# Mutating a minibinder against NADH-quinone oxidoreductase subunit E

Target, NADH-quinone oxidoreductase subunit E: MTLDTKSFAEVVNTILAKYENDAAMLVGILQDIQSELNYLPRECLVMVSEGLDIPLSRVYSVSTFFKAFSLKPRGRHSLHVCMGTACHVRGAEKVLDKLQTELCLCAGETSPDMKFTLETVNCVGACALGPVVVVDGEYAGQVTTDKVKSILEGCK

Starting minibinder: GSKKEELRKLKRMAKKLIKSGKLSKQEAENLRSFIESFEELEDSDDEKFYENAKYLKGYIKHLKRKHSQ

Predicted complex (target, then binder):
């Protein structure tokens, strides 16, 4: 199981060619790399900087600024617990605690089997449905601690 | 225009594309997240705001081309 930068280079060079090395497509380029590799390895960001002829600091700035990008490996399923004020009053913290216990994760972490990444978010604009857990981009409203296991079982 | 006008324009472009039903579920989720992050730049300096506006426009145009062919 030896991986090297050549494998990353093949992915990055294919994607750069797809976008004709157009620096204006930086977000699309990074999104395609992350779709292929699950995250944005440092080595890939260096190759993007070189291929687009833009500063590495700019590539990193974009990669860290947009929350959809991850510089570390992510799970196949994303779970975001809304911790906005209305959801907090309705028990979002208990839902978060249950998820952390069931997954053996803290918020911000990815499970060792690479199945789940657990995070918190601020207001998602669905406060009337709180507590809200966003599961792979889909809102689960009125989540209680007893529903957490069924939510997790729905994730393959 | 102003940063508010640019943000409103990008949000409108993204909303229309998402409502078109042409994006995959993951593409739609990512685009929503990109817009949410971009909204946080309204109070940033102009260079950072407009640079990232350019990248986001590029992504939206790419998605439109991808799904129109």
């Amino acid at each position: 199981m030896t991986l090297d930068t050549k494998s990353f280079a093949e992915v990055v060079n294919t994607i750069l060619a797809k976008y004709e090395n157009d620096a204006a497509m930086l977000v699309g380029i990074l999104q395609d790399i992350q779709s292929e590799l699950n995250y944005l390895p440092r080595e890939c960001l260096v190759m993007v900087s070189e291929g687009l002829d833009i500063p590495l600091s700019r590539v990193y700035s974009v990669s860290t600024f947009f929350k959809a990008f991850s510089l570390k490996p992510r799970g196949r399923h994303s779970l975001h617990v809304c911790m906005g004020t209305a959801c907090h009053v309705r028990g979002a913290e208990k839902v978060l605690d249950k998820l952390q216990t069931e997954l053996c994760l803290c918020a911000g972490e990815t499970s060792p089997d690479m199945k789940f990444t657990l995070e918190t978010v601020n207001c998602v604009g669905a406060c009337a449905l709180g507590p809200v857990v966003v599961v792979d981009g889909e809102y689960a409203g009125q989540v209680t601690t007893d529903k957490v296991k069924s939510i997790l079982e729905g994730c393959k | 225009g102003s940063k508010k006008e640019e943000l409103r324009k990008l949000k409108r472009m993204a909303k229309k594309l998402i409502k078109s039903g042409k994006l995959s579920k993951q593409e739609a989720e990512n685009l929503r997240s990109f817009i949410e992050s971009f909204e946080e730049l309204e109070d940033s300096d102009d260079e950072k705001f407009y640079e990232n506006a350019k990248y986001l426009k590029g992504y939206i145009k790419h998605l439109k081309r991808k799904h129109s062919q």

All structures and binding outcomes here were predicted by computation, not measured.

1. E51D with N52Q appeared detrimental to predicted binding. On binder helix 3, Glu51 had formed a salt bridge with target Arg58, which the shorter Asp hardly reached. Gln52 traded packing on target Phe66 for contacts with Val62 and Phe65 and a hydrogen bond to Ser61. The missing bridge, and binder Lys54 now lying near the like-charged Arg58, probably outweighed that gain.

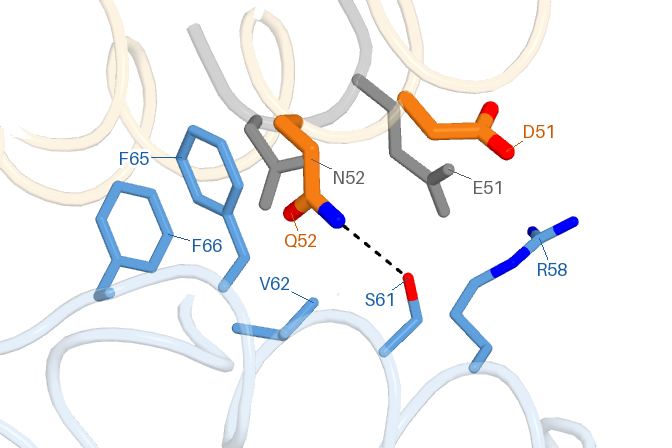
N52Q and E51D beside target Arg58, Ser61, Val62, Phe65 and Phe66, with old side chains gray, new ones orange and target residues blue. In every panel, a dashed line is a polar contact in that particular model; the text follows the consensus of the predictions, so the two can differ.

2. The F34V, S37N and F38L changes seemed to hurt predicted binding badly. No reliable complex emerged. On binder helix 2, Phe34 had rested against target Val27, Phe66, Ala68 and Phe69, a hydrophobic patch that valine was probably too small to cover. Binder Ser37 had hydrogen-bonded to the backbone of target Lys67, so its replacement may also have mattered; Phe38 had been peripheral.

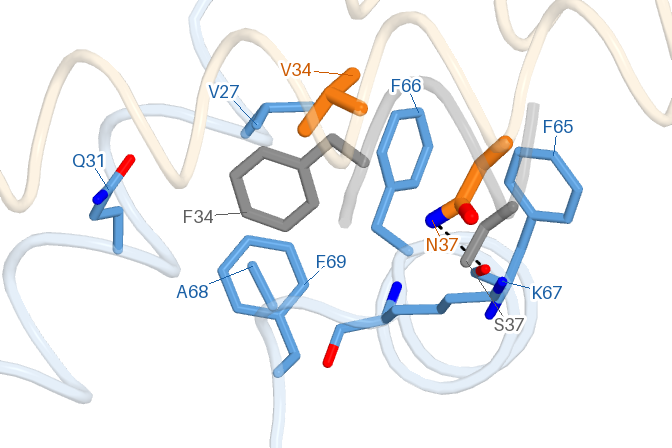
S37N and F34V with target Val27, Phe65, Phe66, Lys67, Ala68 and Phe69.

3. All told, the F34Y/Y59M variant was predicted to bind much more weakly. Its placement was uncertain. Tyr34 may have pushed a hydroxyl into the nonpolar patch, while Met59 removed the helix 3 ring that had lain against target Val27, Gly28 and Gln31. Either could have been responsible.

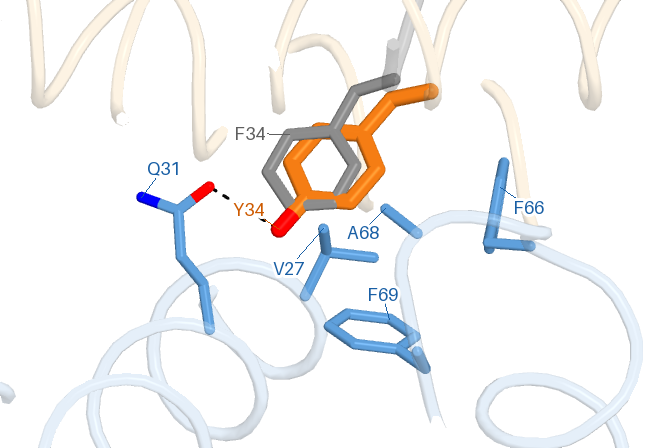
F34Y with target Val27, Gln31, Phe66, Ala68 and Phe69.

4. The K48R/Y59F mutant was expected to bind about as well as the best design so far, still the starting sequence, and was not kept. Binder Lys48 had only grazed target Ser61, whereas Arg hydrogen-bonded to Ser61 and Thr64 and packed on Phe65. Binder Phe59 retained target Val27 and Gly28 but lost Gln31, and binder His62 lost its hydrogen bond to target Tyr19. Gains and losses may have cancelled.

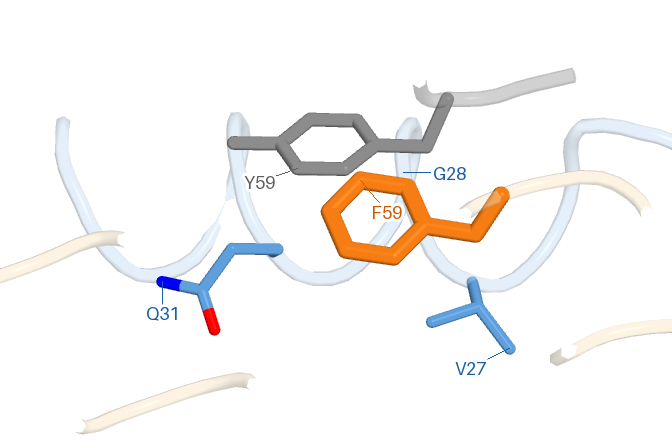
Y59F with target Val27, Gly28 and Gln31.

5. The predicted consequence of K25N with S37Y was greatly weakened binding. The model found no convincing docked arrangement. Asn removed the charge with which binder Lys25 had paired with target Glu138. Tyrosine may also have been too bulky for the spot where binder Ser37 had nestled against target Phe65 and Phe66.

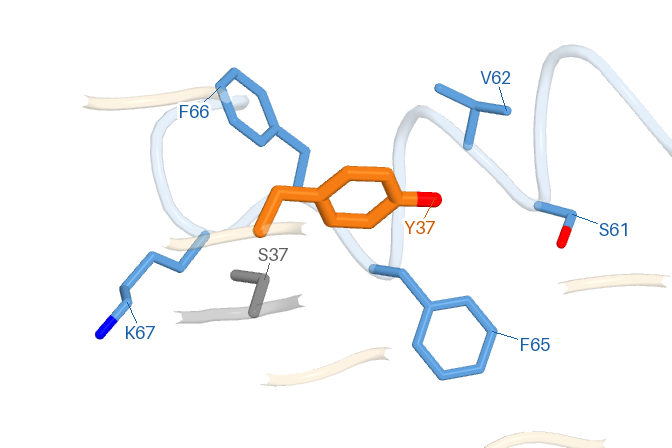
S37Y with target Ser61, Val62, Phe65, Phe66 and Lys67.

6. E29Q with Y55R appeared highly detrimental to predicted binding. The binder could not be placed with confidence. Its Glu29 had made no lasting contact, but Tyr55 on helix 3 had sat among target Ala24, Leu26, Val27, Arg58 and Val62. A positive charge in that mostly nonpolar site, beside another arginine, was the likelier cause.

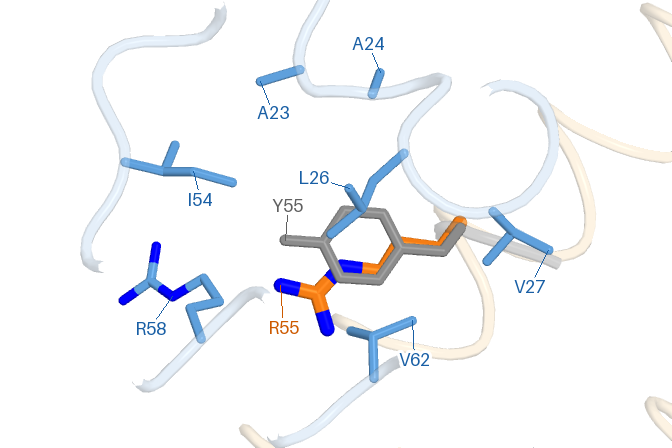
Y55R with target Ala24, Leu26, Val27, Arg58 and Val62.

7. The F38L and E51F changes seemed to hurt predicted binding. Binder Leu38 settled against target Phe65, and Phe51 against target Arg58, Ser61 and Val62. However, the salt bridge vanished and binder Tyr55 drew away from target Ala24 and Val27. The added hydrophobic packing apparently did not compensate.

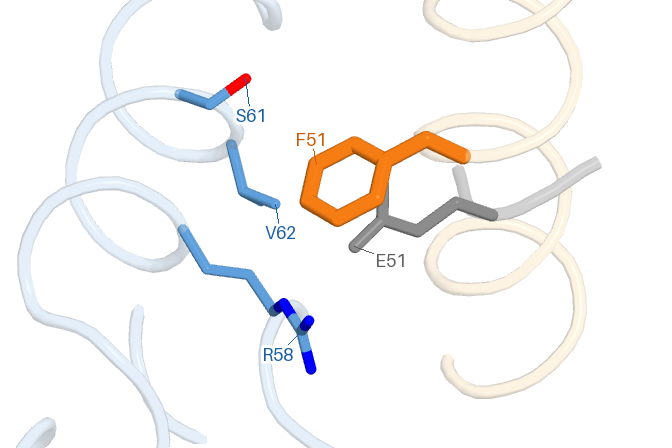
E51F with target Arg58, Ser61 and Val62.

8. Overall, the F38K/L41N variant bound far more weakly in the model. Binder Lys38 reached target Phe65, but Asn41 gave up the hold that leucine had on that ring. Binder Phe34 also lost target Ala68. Charged and polar side chains were probably poor partners for this aromatic surface.

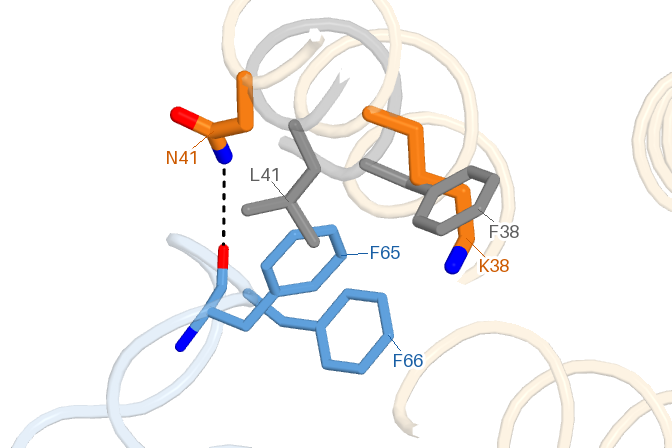
F38K and L41N with target Phe65 and Phe66, the old binder superimposed on the new pose.

9. The E51A/K54R mutant was expected to bind less avidly than the best design so far. Binder Ala51 could not pair with target Arg58, and Arg54 only brushed target Ala24, where lysine had packed. Binder Tyr55 gained a hydrogen bond to Arg58, but this seemed not to replace the salt bridge.

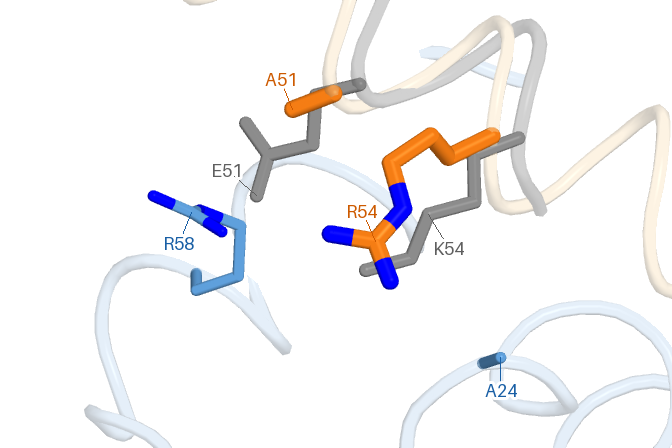
E51A and K54R with target Ala24 and Arg58.

10. The predicted consequence of N30I with S37D was strengthened binding. On helix 2, Ile30 replaced a hydrogen bond to target Gln31 with packing. Asp37 preserved serine's contacts with target Phe65, Phe66 and the Lys67 backbone, and added a salt bridge to Lys67. A compact acid plausibly suited this site, though neither mutation was tested alone. Both were carried forward.

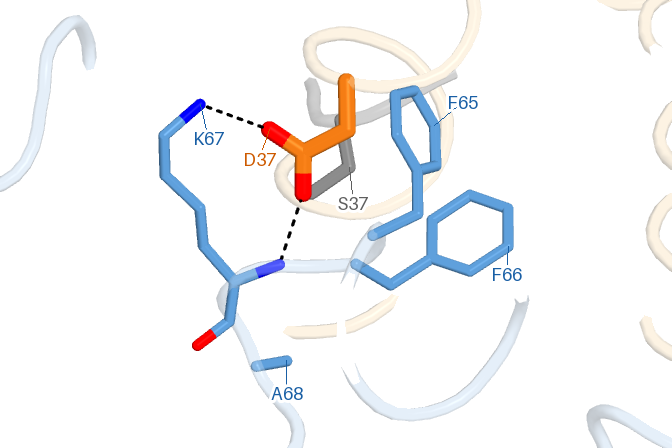
S37D with target Phe65, Phe66, Lys67 and Ala68.

11. F38S with E51Y appeared very damaging to predicted binding. Binder Ser38 made no stable contact, and Tyr51 offered target Arg58 a hydrogen bond and packing in place of the salt bridge. The binder shifted, pulling its Phe34 off target Val27, Ala68 and Phe69, which probably explained much of the loss.

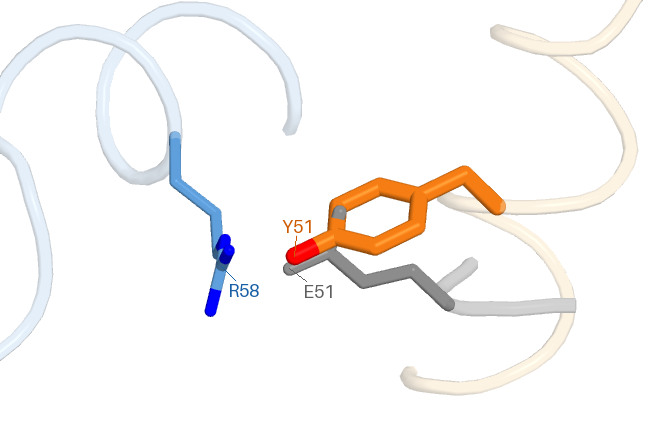
E51Y with target Arg58.

12. The K25I, D37V and L56F changes seemed to hurt predicted binding. Binder Ile25 could not bridge to target Glu138, and Val37 kept only target Phe65, losing its polar links to Lys67. Binder Phe56 packed on target Phe66 as leucine had. The binder again moved and its Phe34 was dislodged, perhaps because the charge pairs had helped position helix 2.

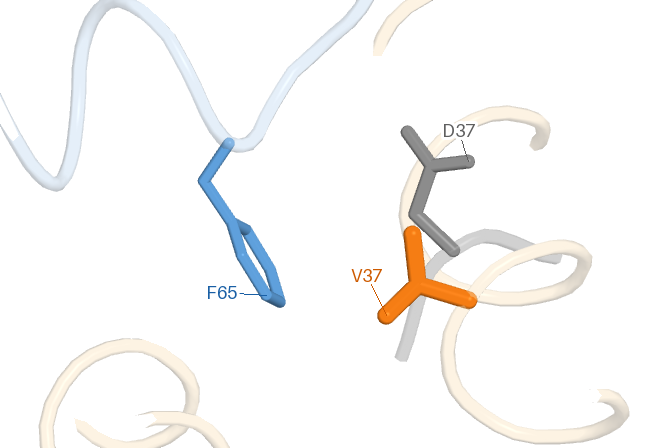
D37V with target Phe65, the old binder superimposed on the new pose.

13. On balance, the D37N/N52H/L56F variant was predicted to bind much more weakly. Neutral Asn37 lost target Lys67 and hydrogen-bonded to the Phe65 backbone instead. Binder His52 left target Phe66 for Ser61 and Phe65, while Phe56 stayed on Phe66. The same Phe34 contacts disappeared as the binder shifted. As in design 12, the bulkier residue 56 could have contributed.

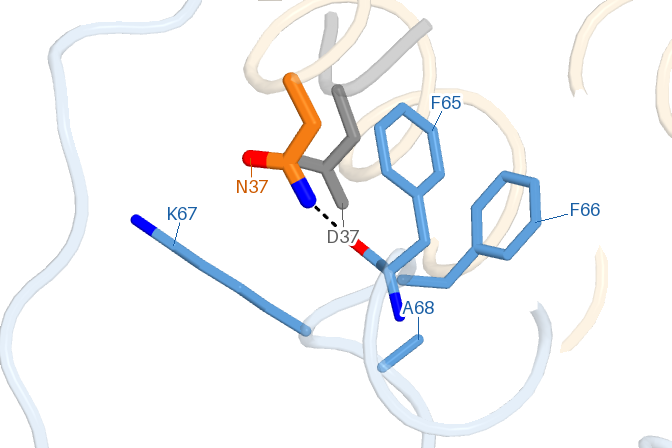
D37N with target Phe65, Phe66, Lys67 and Ala68.

14. The E29F/S33W mutant was expected to bind more avidly than the best design so far. Both helix 2 positions had only skimmed the target. Phe29 now packed on target His80, Val124, Val134 and Tyr139, and Trp33 on target Lys67, Ala68, His80 and Val121. The large rings probably helped by extending the interface onto the target's strands. Binder Gln26 also gained a hydrogen bond to the backbone of target Gly137. Both mutations were kept.

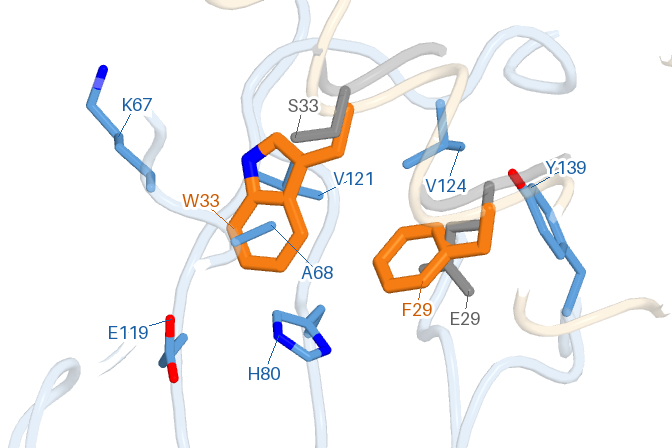
E29F and S33W with target Lys67, Ala68, His80, Val121, Val124 and Tyr139.

15. The predicted consequence of F29L with K54N was sharply weakened binding. Binder Leu29 retained only a glancing contact with target Tyr139, and Asn54 no longer engaged the target. Leucine seemed to lack the reach and flat face needed on the strands, although the change at 54 may have shared the blame.

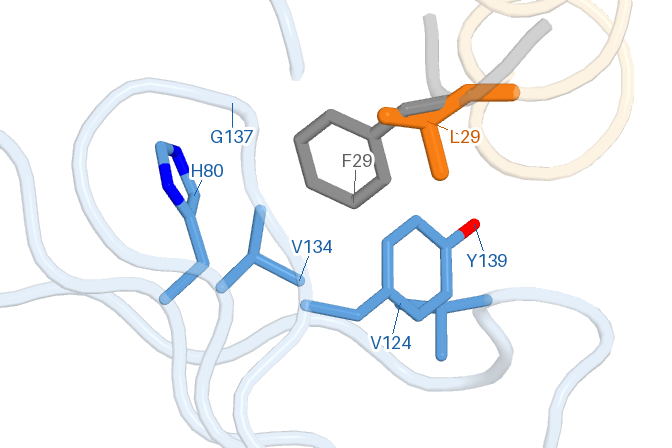
F29L with target His80, Val124, Val134, Gly137 and Tyr139.

16. W33Q, D37S and G58A together appeared inconsequential for predicted binding and were not kept. Binder Gln33 held target Ala68 and Val121 but released Lys67 and His80. Ser37 lost the salt bridge yet retained the hydrogen bond to the target Lys67 backbone. Binder Ala58, like glycine, scarcely met the target. Neither Trp33 nor the charge at 37 looked essential, though a new hydrogen bond from binder Glu36 to the backbone of target Asn122 may have compensated.

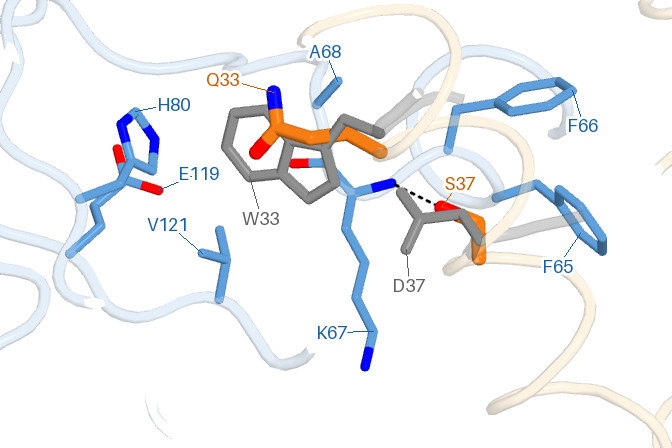
D37S and W33Q with target Phe65, Phe66, Lys67, Ala68, His80 and Val121.

17. The Q26M, W33M and N52F changes seemed to help predicted binding. Binder Met26 exchanged a backbone hydrogen bond for packing on target Asp136 and Gly137. Met33 kept tryptophan's contacts apart from target His80. Where Asn52 had packed only on target Phe66, Phe52 also covered Ser61, Val62 and Phe65. Its ring plausibly suited that largely hydrophobic surface, but its contribution was not isolated. All three were kept.

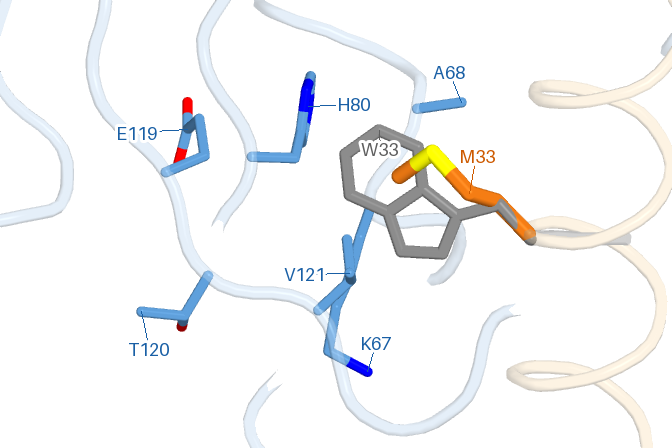
W33M with target Lys67, Ala68, His80 and Val121.

Design 17 was the best overall, with a confidently modelled interface and far stronger predicted binding than the start. It carried Q26M, E29F, N30I, S33M, S37D and N52F.

Final sequence: GSKKEELRKLKRMAKKLIKSGKLSKMEAFILRMFIEDFEELEDSDDEKFYEFAKYLKGYIKHLKRKHSQ

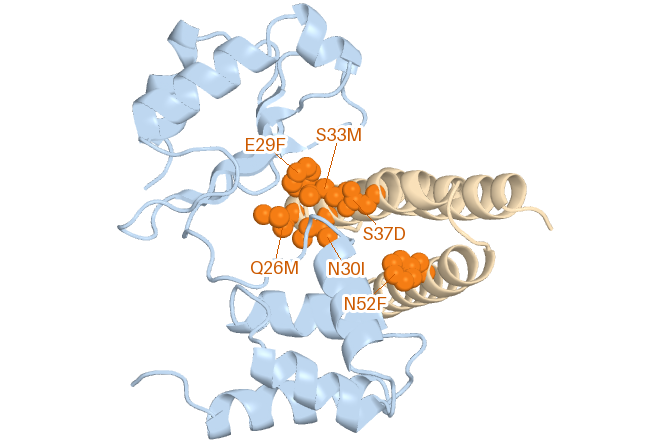
The final complex, with the target pale blue, the binder pale orange and side chains that differ from the start as orange spheres.

The predictions favored a binder with aromatic anchors: Phe34 against target Val27, Phe66, Ala68 and Phe69; Tyr55 against target Ala24, Leu26, Val27 and Val62; Phe29 on the strands at target His80, Val134 and Tyr139; and Phe52 beside target Phe65 and Phe66. They also favored a ring at binder position 59, leucine at 41 and nonpolar side chains at 26 and 30, while position 33 accepted varied chemistry. Around this core, the preferred charges were binder Glu51 facing target Arg58 and binder Lys25 facing target Glu138, with a small Asp or Ser at 37 bonding to the target Lys67 backbone.

Since mutations always came in groups, these assignments remained inferences. The predictions argued against shrinking the anchors or making them more polar, removing the charges at binder positions 25 and 51, placing Asn, Val or Tyr at 37, and making any change that pulled Phe34 off its patch.